# Minibinder recognition of a stress-response A/B barrel protein

The target was a stress-response A/B barrel domain-containing protein from Flavobacteriaceae.

Target sequence: MDNKVFYHNVFFWLKEPNSVEDCLAFETALQKFLNASIYTKTSAITKPAHTQREVVDNSYTYALLVSFETKAQHDLYQAEEAHQLFLKEAAYLWEKVQIFDSVAL

Starting binder sequence: SNANYTPEEKKIFEEAKKSYAKTAKEMAKEVKEAIKNGKDSKDKETALRIFIIFFLSFPPDTQ

This is the structural model for those sequences.
Amino acid sequence: MDNKVFYHNVFFWLKEPNSVEDCLAFETALQKFLNASIYTKTSAITKPAHTQREVVDNSYTYALLVSFETKAQHDLYQAEEAHQLFLKEAAYLWEKVQIFDSVAL
Amino acid sequence: SNANYTPEEKKIFEEAKKSYAKTAKEMAKEVKEAIKNGKDSKDKETALRIFIIFFLSFPPDTQ
Repeated sequence: MDNKVFYHNVFFWLKEPNSVEDCLAFETALQKFLNASIYTKTSAITKPAHTQREVVDNSYTYALLVSFETKAQHDLYQAEEAHQLFLKEAAYLWEKVQIFDSVAL
Repeated sequence: SNANYTPEEKKIFEEAKKSYAKTAKEMAKEVKEAIKNGKDSKDKETALRIFIIFFLSFPPDTQ
């Protein structure tokens, strides 16, 4: 059943995470995409909190935390032209991306 | 699978696949132009590689 809330959590490692210019460009492009997207239930652009526990991974630069009413809504989000534009505008800024997709119990 | 998407959703995915392919071709032309003009193409090459990865990961063909 694809009617459960779907979570799409994306972690970005920028090539130059200490570059003010690169960080601003990435944040601007990502916010522009989220403003244009019509399928998200919730969204947040976040940074590592740097909590000091051995199990916490603080190595990423940004995390995009998104939820959708359904898996189909997530798939439509991936199909948006705004998503393609985000990749075109910002993908050169990162060196690694890690995605965790999950569904509500 | 196709059973999990409406006909309208399937049409959107089909058009999106076409749009992704067109954009990848445009980005490849931009890489070639940068190389032809003696410009640094490294960022454009990286963007193209990542874009293609996302294109290939675009919701799987349900058939």

All structures and outcomes here came from computational prediction, not from an assay.

## The binder's N-terminal loop and target K15

The first variant, Y5F+I12K, was predicted to be strongly deleterious, so the starting design remained the template. In the binder's N-terminal loop, Y5 had hydrogen-bonded to target K71 and D75, while I12 on helix 1 lay against target L76. The variant could not be placed reliably on the target. Removing a hydroxyl or putting a charge beside a leucine could each have been responsible.

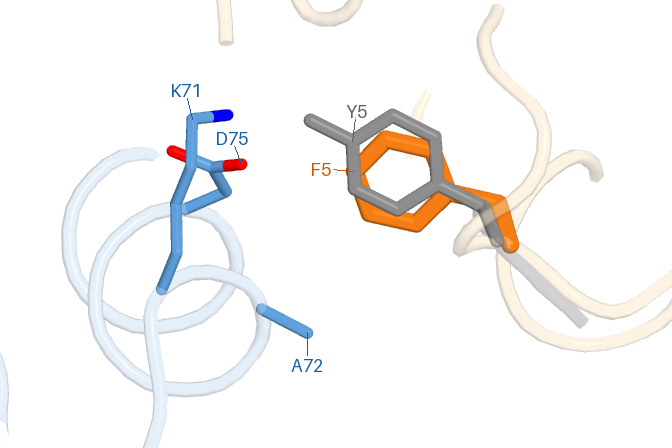
Y5F overlaid on the template's pose near target K71, A72 and D75, with the old side chain gray, the new one orange and target residues blue. The close-ups each come from a single predicted structure, whose polar contacts are dashed; the description keeps to bonds found in a majority of the models.

Computed binding also fell sharply with S19W+D43L, which was discarded. Binder S19 on helix 1 had hydrogen-bonded to target Q84, and D43 on helix 2 had formed a salt bridge with target K15 while resting on target Y92. No dependable pose emerged, perhaps because two polar contacts were exchanged for hydrophobic side chains.

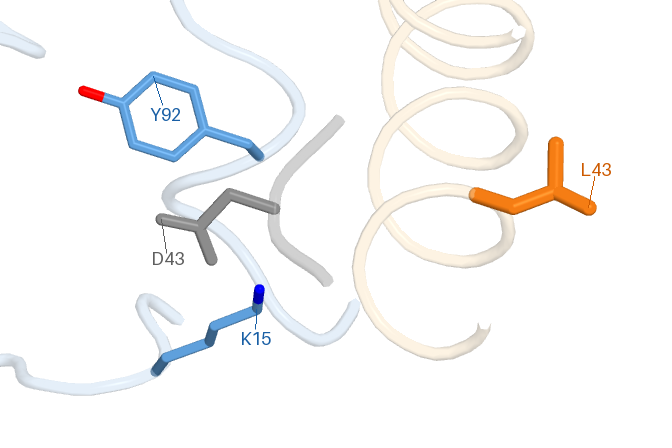
D43L overlaid on the template's pose beside target K15 and Y92.

E9Q+T46D was predicted to be beneficial and became the template. On helix 1, Q9 lay against target L76 just as E9 had. On helix 2, T46 had only grazed target K15, A91 and Y92, whereas D46 formed a salt bridge with K15 and packed against Y92. That charge pair offered the likeliest explanation, even though binder K42 now brought a like charge near target K15, but neither mutation was tested alone.

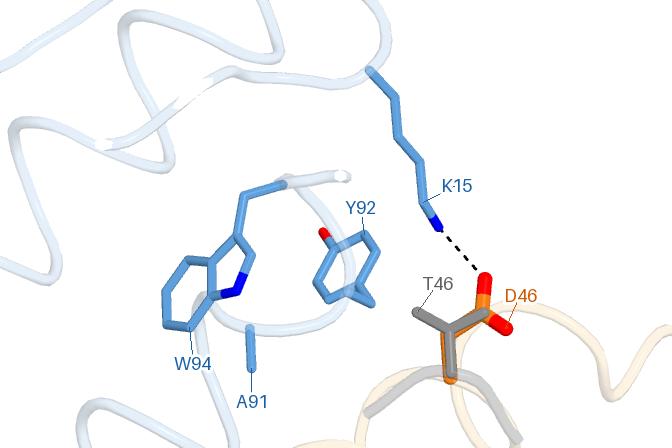
T46D with target K15, A91, Y92 and W94.

## Around target L76 and Q84

With Q9E+F51Y, computed binding went down and the template was kept. The restored glutamate still contacted target L76. On helix 2, Y51 preserved the phenylalanine's packing against target Q84 and L87 and added a hydrogen bond to Q84. However, binder T23 lost its own bond to that glutamine, while binder Y20 gained contact with target L87. The hydroxyl may simply have displaced an existing partner, although the reversion at position 9 could also have mattered.

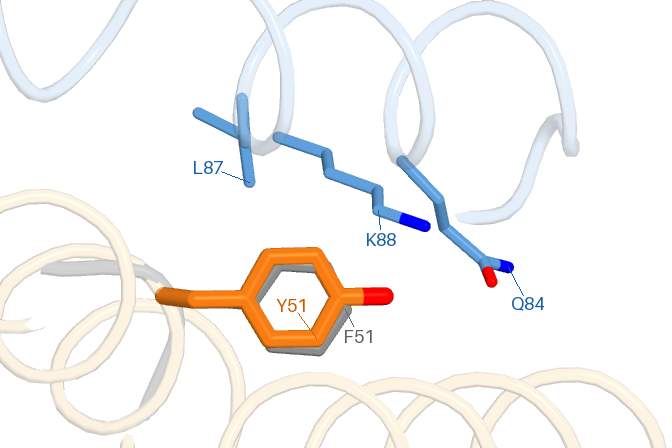
F51Y with target Q84, L87 and K88.

Q9W+S19A was predicted to be highly deleterious and was dropped. It put a bulky ring where binder Q9 had met target L76, and removed the serine hydroxyl suited to bonding with target Q84. No reliable complex was obtained. Both replacements of binder S19 had now accompanied large losses, suggesting a role for its hydrogen bond without isolating it.

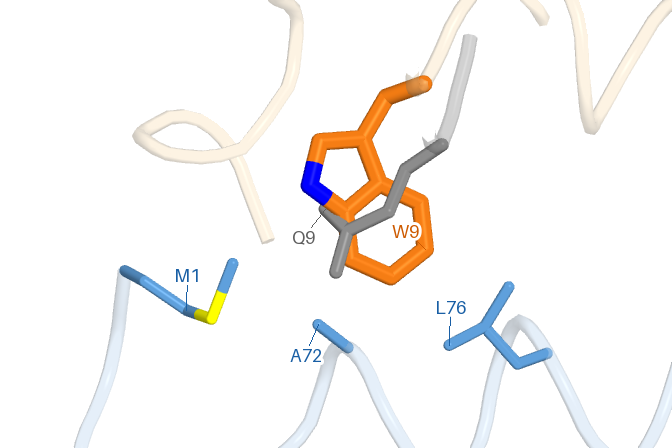
Q9W overlaid on the template's pose near target M1, A72 and L76.

## Helix 2 beside target K15 and Y92

Computed binding dropped steeply for I12K+D46Q, leaving the template unchanged. Binder K12 still lay against target L76. Binder Q46 kept the contact with target Y92 and bonded to the backbone of target W94, but offered target K15 a hydrogen bond in place of a salt bridge. Binder K42 also no longer sat near that lysine. The lost charge pair was a plausible cause, as was the positive charge at position 12, shared with the first variant.

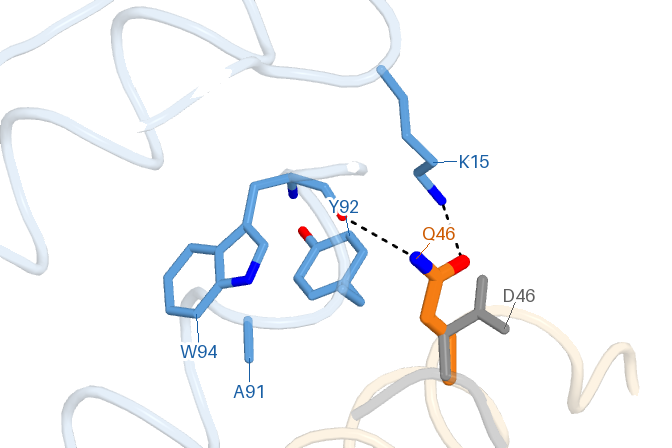
D46Q with target K15, A91, Y92 and W94.

M27N+D46W was predicted to be deleterious and was not retained. On helix 1, M27 had rested against target K88, which the shorter asparagine hardly reached. Binder W46 spread across target K15, Y92, W94 and E95 and hydrogen-bonded to the backbones of target A91 and W94, while binder K42 again left the vicinity of K15. This broader contact apparently did not compensate for losing both the salt bridge and the methionine packing.

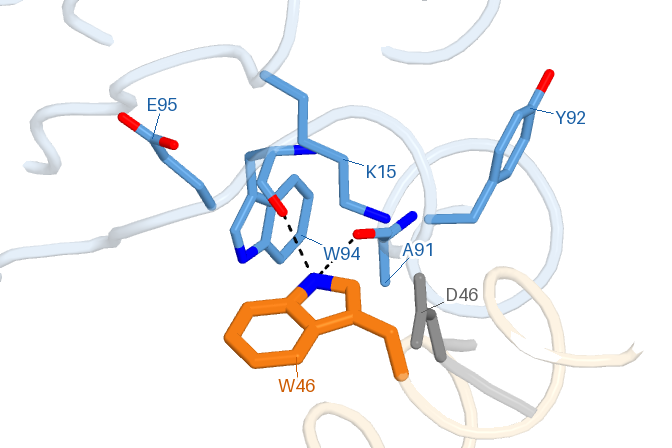
D46W with target K15, A91, Y92, W94 and E95.

## The target's helical face

For F13N+F51Y, computed binding went far down, and neither mutation was kept. F13 on helix 1 had covered target D75, L76 and A79, and binder F51 had contacted target Q84 and L87. The variant's placement was uncertain. A small polar asparagine probably covered the L76 and A79 patch poorly, though F51Y had also appeared in an earlier loss.

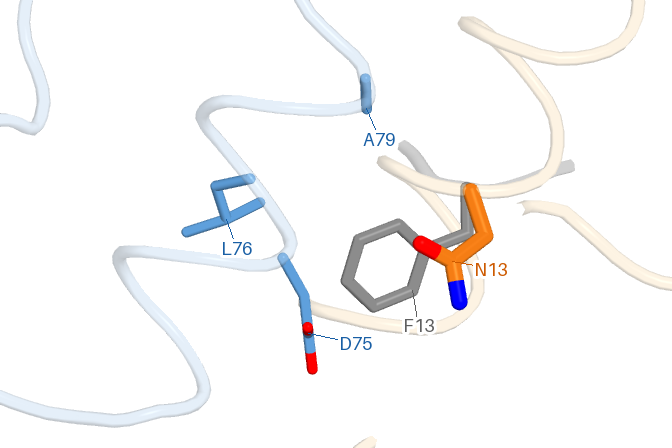
F13N overlaid on the template's pose beside target D75, L76 and A79.

Q9Y+A16W was predicted to be strongly deleterious and was set aside. Binder Y9 contacted target A72 instead of L76, W16 on helix 1 stayed against target A79, and binder F58 gained contact with target D75. Meanwhile, binder Y20 lost its hydrogen bonds to target H83 and the backbone of target Q78. The larger rings may have kept helix 1 from seating closely enough for those bonds.

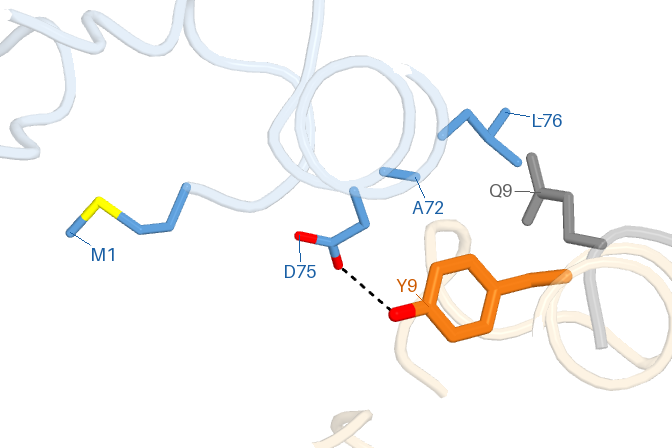
Q9Y with target M1, A72, D75 and L76.

M27D+P59K sent computed binding sharply down, so the template stood. Binder M27 had packed against target K88, whereas P59 in the binder's C-terminal loop only brushed target D75. Each new charge looked complementary to its target neighbor, yet no trustworthy pose resulted. Methionine may have suited the lysine's hydrocarbon stem better than a short polar group did, and proline may have helped shape the loop.

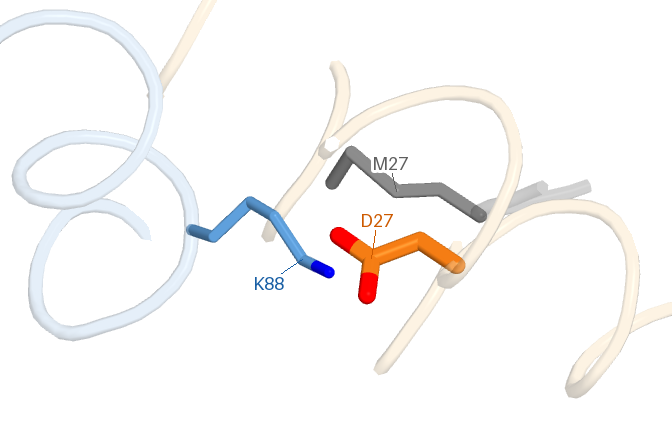
M27D overlaid on the template's pose beside target K88.

I12H+F58L was predicted to be neutral and was not adopted. Binder H12 made only glancing contact with target L76, A79 and E80, where isoleucine had packed against L76. In the C-terminal loop, L58 scarcely reached target Q78 and A79, on which the phenylalanine had rested. Close packing at these positions thus seemed dispensable, suggesting that any cost of I12K came from the lysine itself.

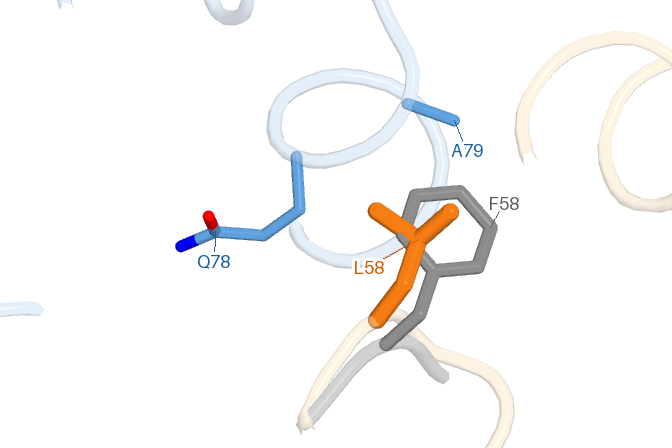
F58L with target Q78 and A79.

## Helix 1 and the binder's periphery

Computed binding was essentially unchanged by S1K+N4Y, and the template stayed in place. In the binder's N-terminal loop, position 1 grazed target M1 before and after, while Y4 lost the asparagine's faint contact with that residue. Binder F54 also stopped packing against target H83, with no evident net cost.

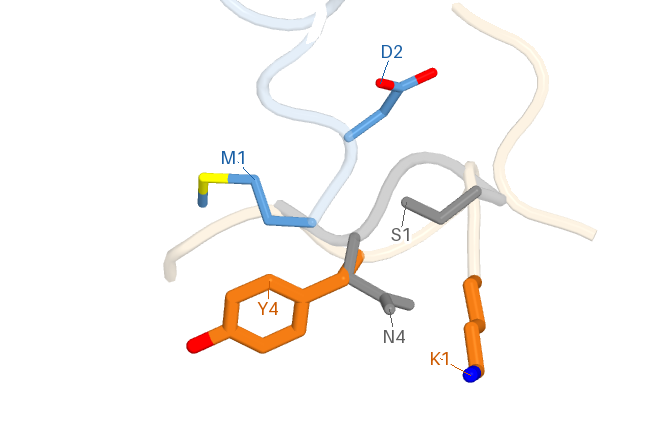
S1K+N4Y near target M1 and D2.

With F13L+I50V, computed binding went up, and this variant became the template. Binder L13 retained contact with target D75 and L76 but no longer with A79. On helix 2, V50 lay against target A91 and W94, as isoleucine had. Smaller side chains that remained hydrophobic may have fitted more easily, but no new contact explained the gain, and neither mutation could be credited alone.

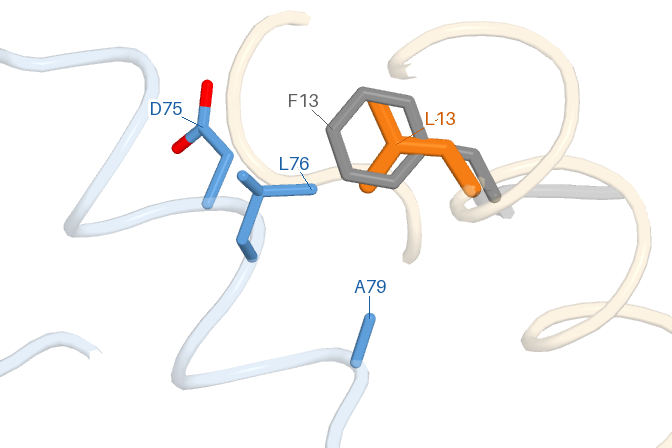
F13L with target D75, L76 and A79.

T6E+A16L was predicted to be highly deleterious and was rejected. T6 in the binder's N-terminal loop had made no lasting target contact, whereas binder A16 had sat against target A79. The variant had no well-defined binding position. Together with the A16W variant, this suggested little room at position 16, although each enlargement came with another mutation.

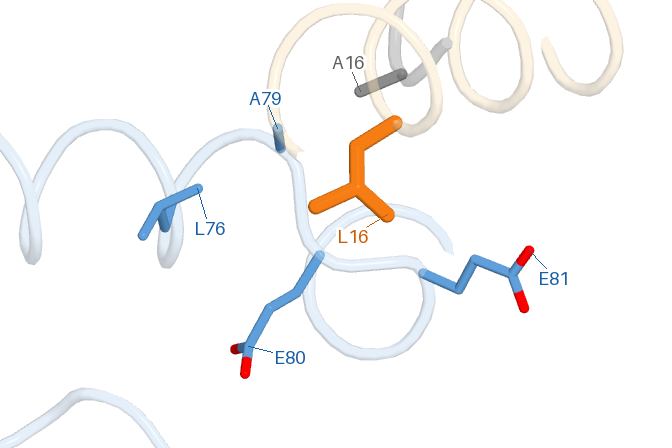
A16L overlaid on the template's pose near target L76, A79, E80 and E81.

A large fall in computed binding followed K11A+D40S, which was also discarded. Neither binder position, 11 on helix 1 or 40 in the loop between the helices, touched the target steadily before or after. Nevertheless, the pose shifted. Binder V50 moved from target W94 to Y92, binder I53 met target L87, and binder R49 approached the like charge of target K15. Binder T23 and D43 lost their packing against target K88 and Y92, respectively. The effect was presumably indirect, perhaps acting through the arrangement of the helices.

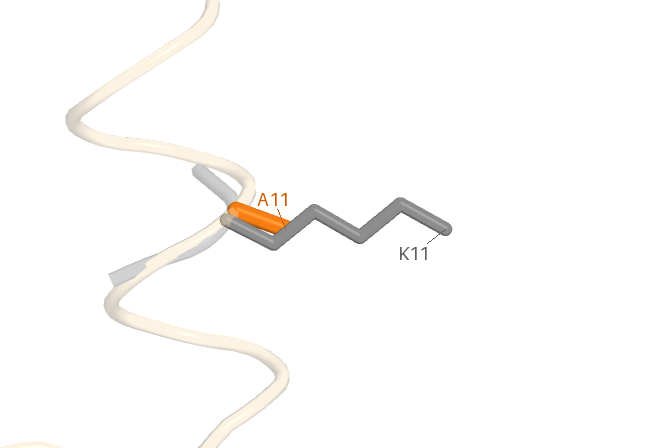
K11A, with no target residue close enough to be drawn.

N2D+S57N was predicted to be neutral and was not carried forward. Binder position 2 in the N-terminal loop and position 57 on helix 2 lacked persistent target contacts with either the old or the new side chains, consistent with that result.

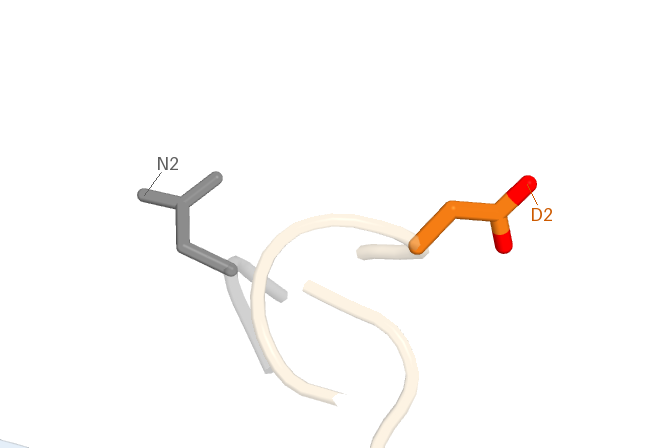
N2D with the template overlaid on the variant's pose and no target residue close enough to be drawn.

## The interface as a whole

The best design carried E9Q+F13L+T46D+I50V, and its computed binding was far above that of the starting design.

Final binder sequence: SNANYTPEQKKILEEAKKSYAKTAKEMAKEVKEAIKNGKDSKDKEDALRVFIIFFLSFPPDTQ

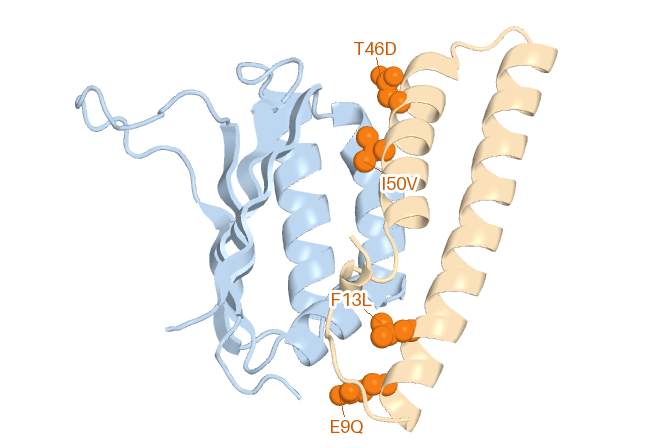
The final complex, with the target pale blue, the binder pale orange and the side chains changed by E9Q+F13L+T46D+I50V as orange spheres.

The predictions favored compact hydrophobic side chains on the target's nonpolar patches: binder L13 against target L76, binder A16 against target A79, and binder V50 against target A91 and W94. Binder F51 and F54 supplied aromatic packing around target L87, and binder M27 lay along target K88. The favored design also had hydroxyl-bearing residues in reach of polar partners, with binder Y5 bonding to target D75, binder S19 and T23 to target Q84, and binder Y20 to target H83 and the Q78 backbone. It placed a neutral glutamine at binder position 9 and a carboxylate at position 46, opposite target K15.

Because mutations came in pairs, the features to avoid remained inferences. The predictions disfavored variants with bulk at binder positions 9 or 16, lysine at 12, short polar residues at 13 or 27, tyrosine at 51, or loss of the S19 hydroxyl or D46 charge. Even changes outside the interface could disturb the modelled pose. Overall, they favored modest hydrophobic packing, preserved hydrogen bonds and a well-placed negative charge over larger side chains that merely touched more of the target.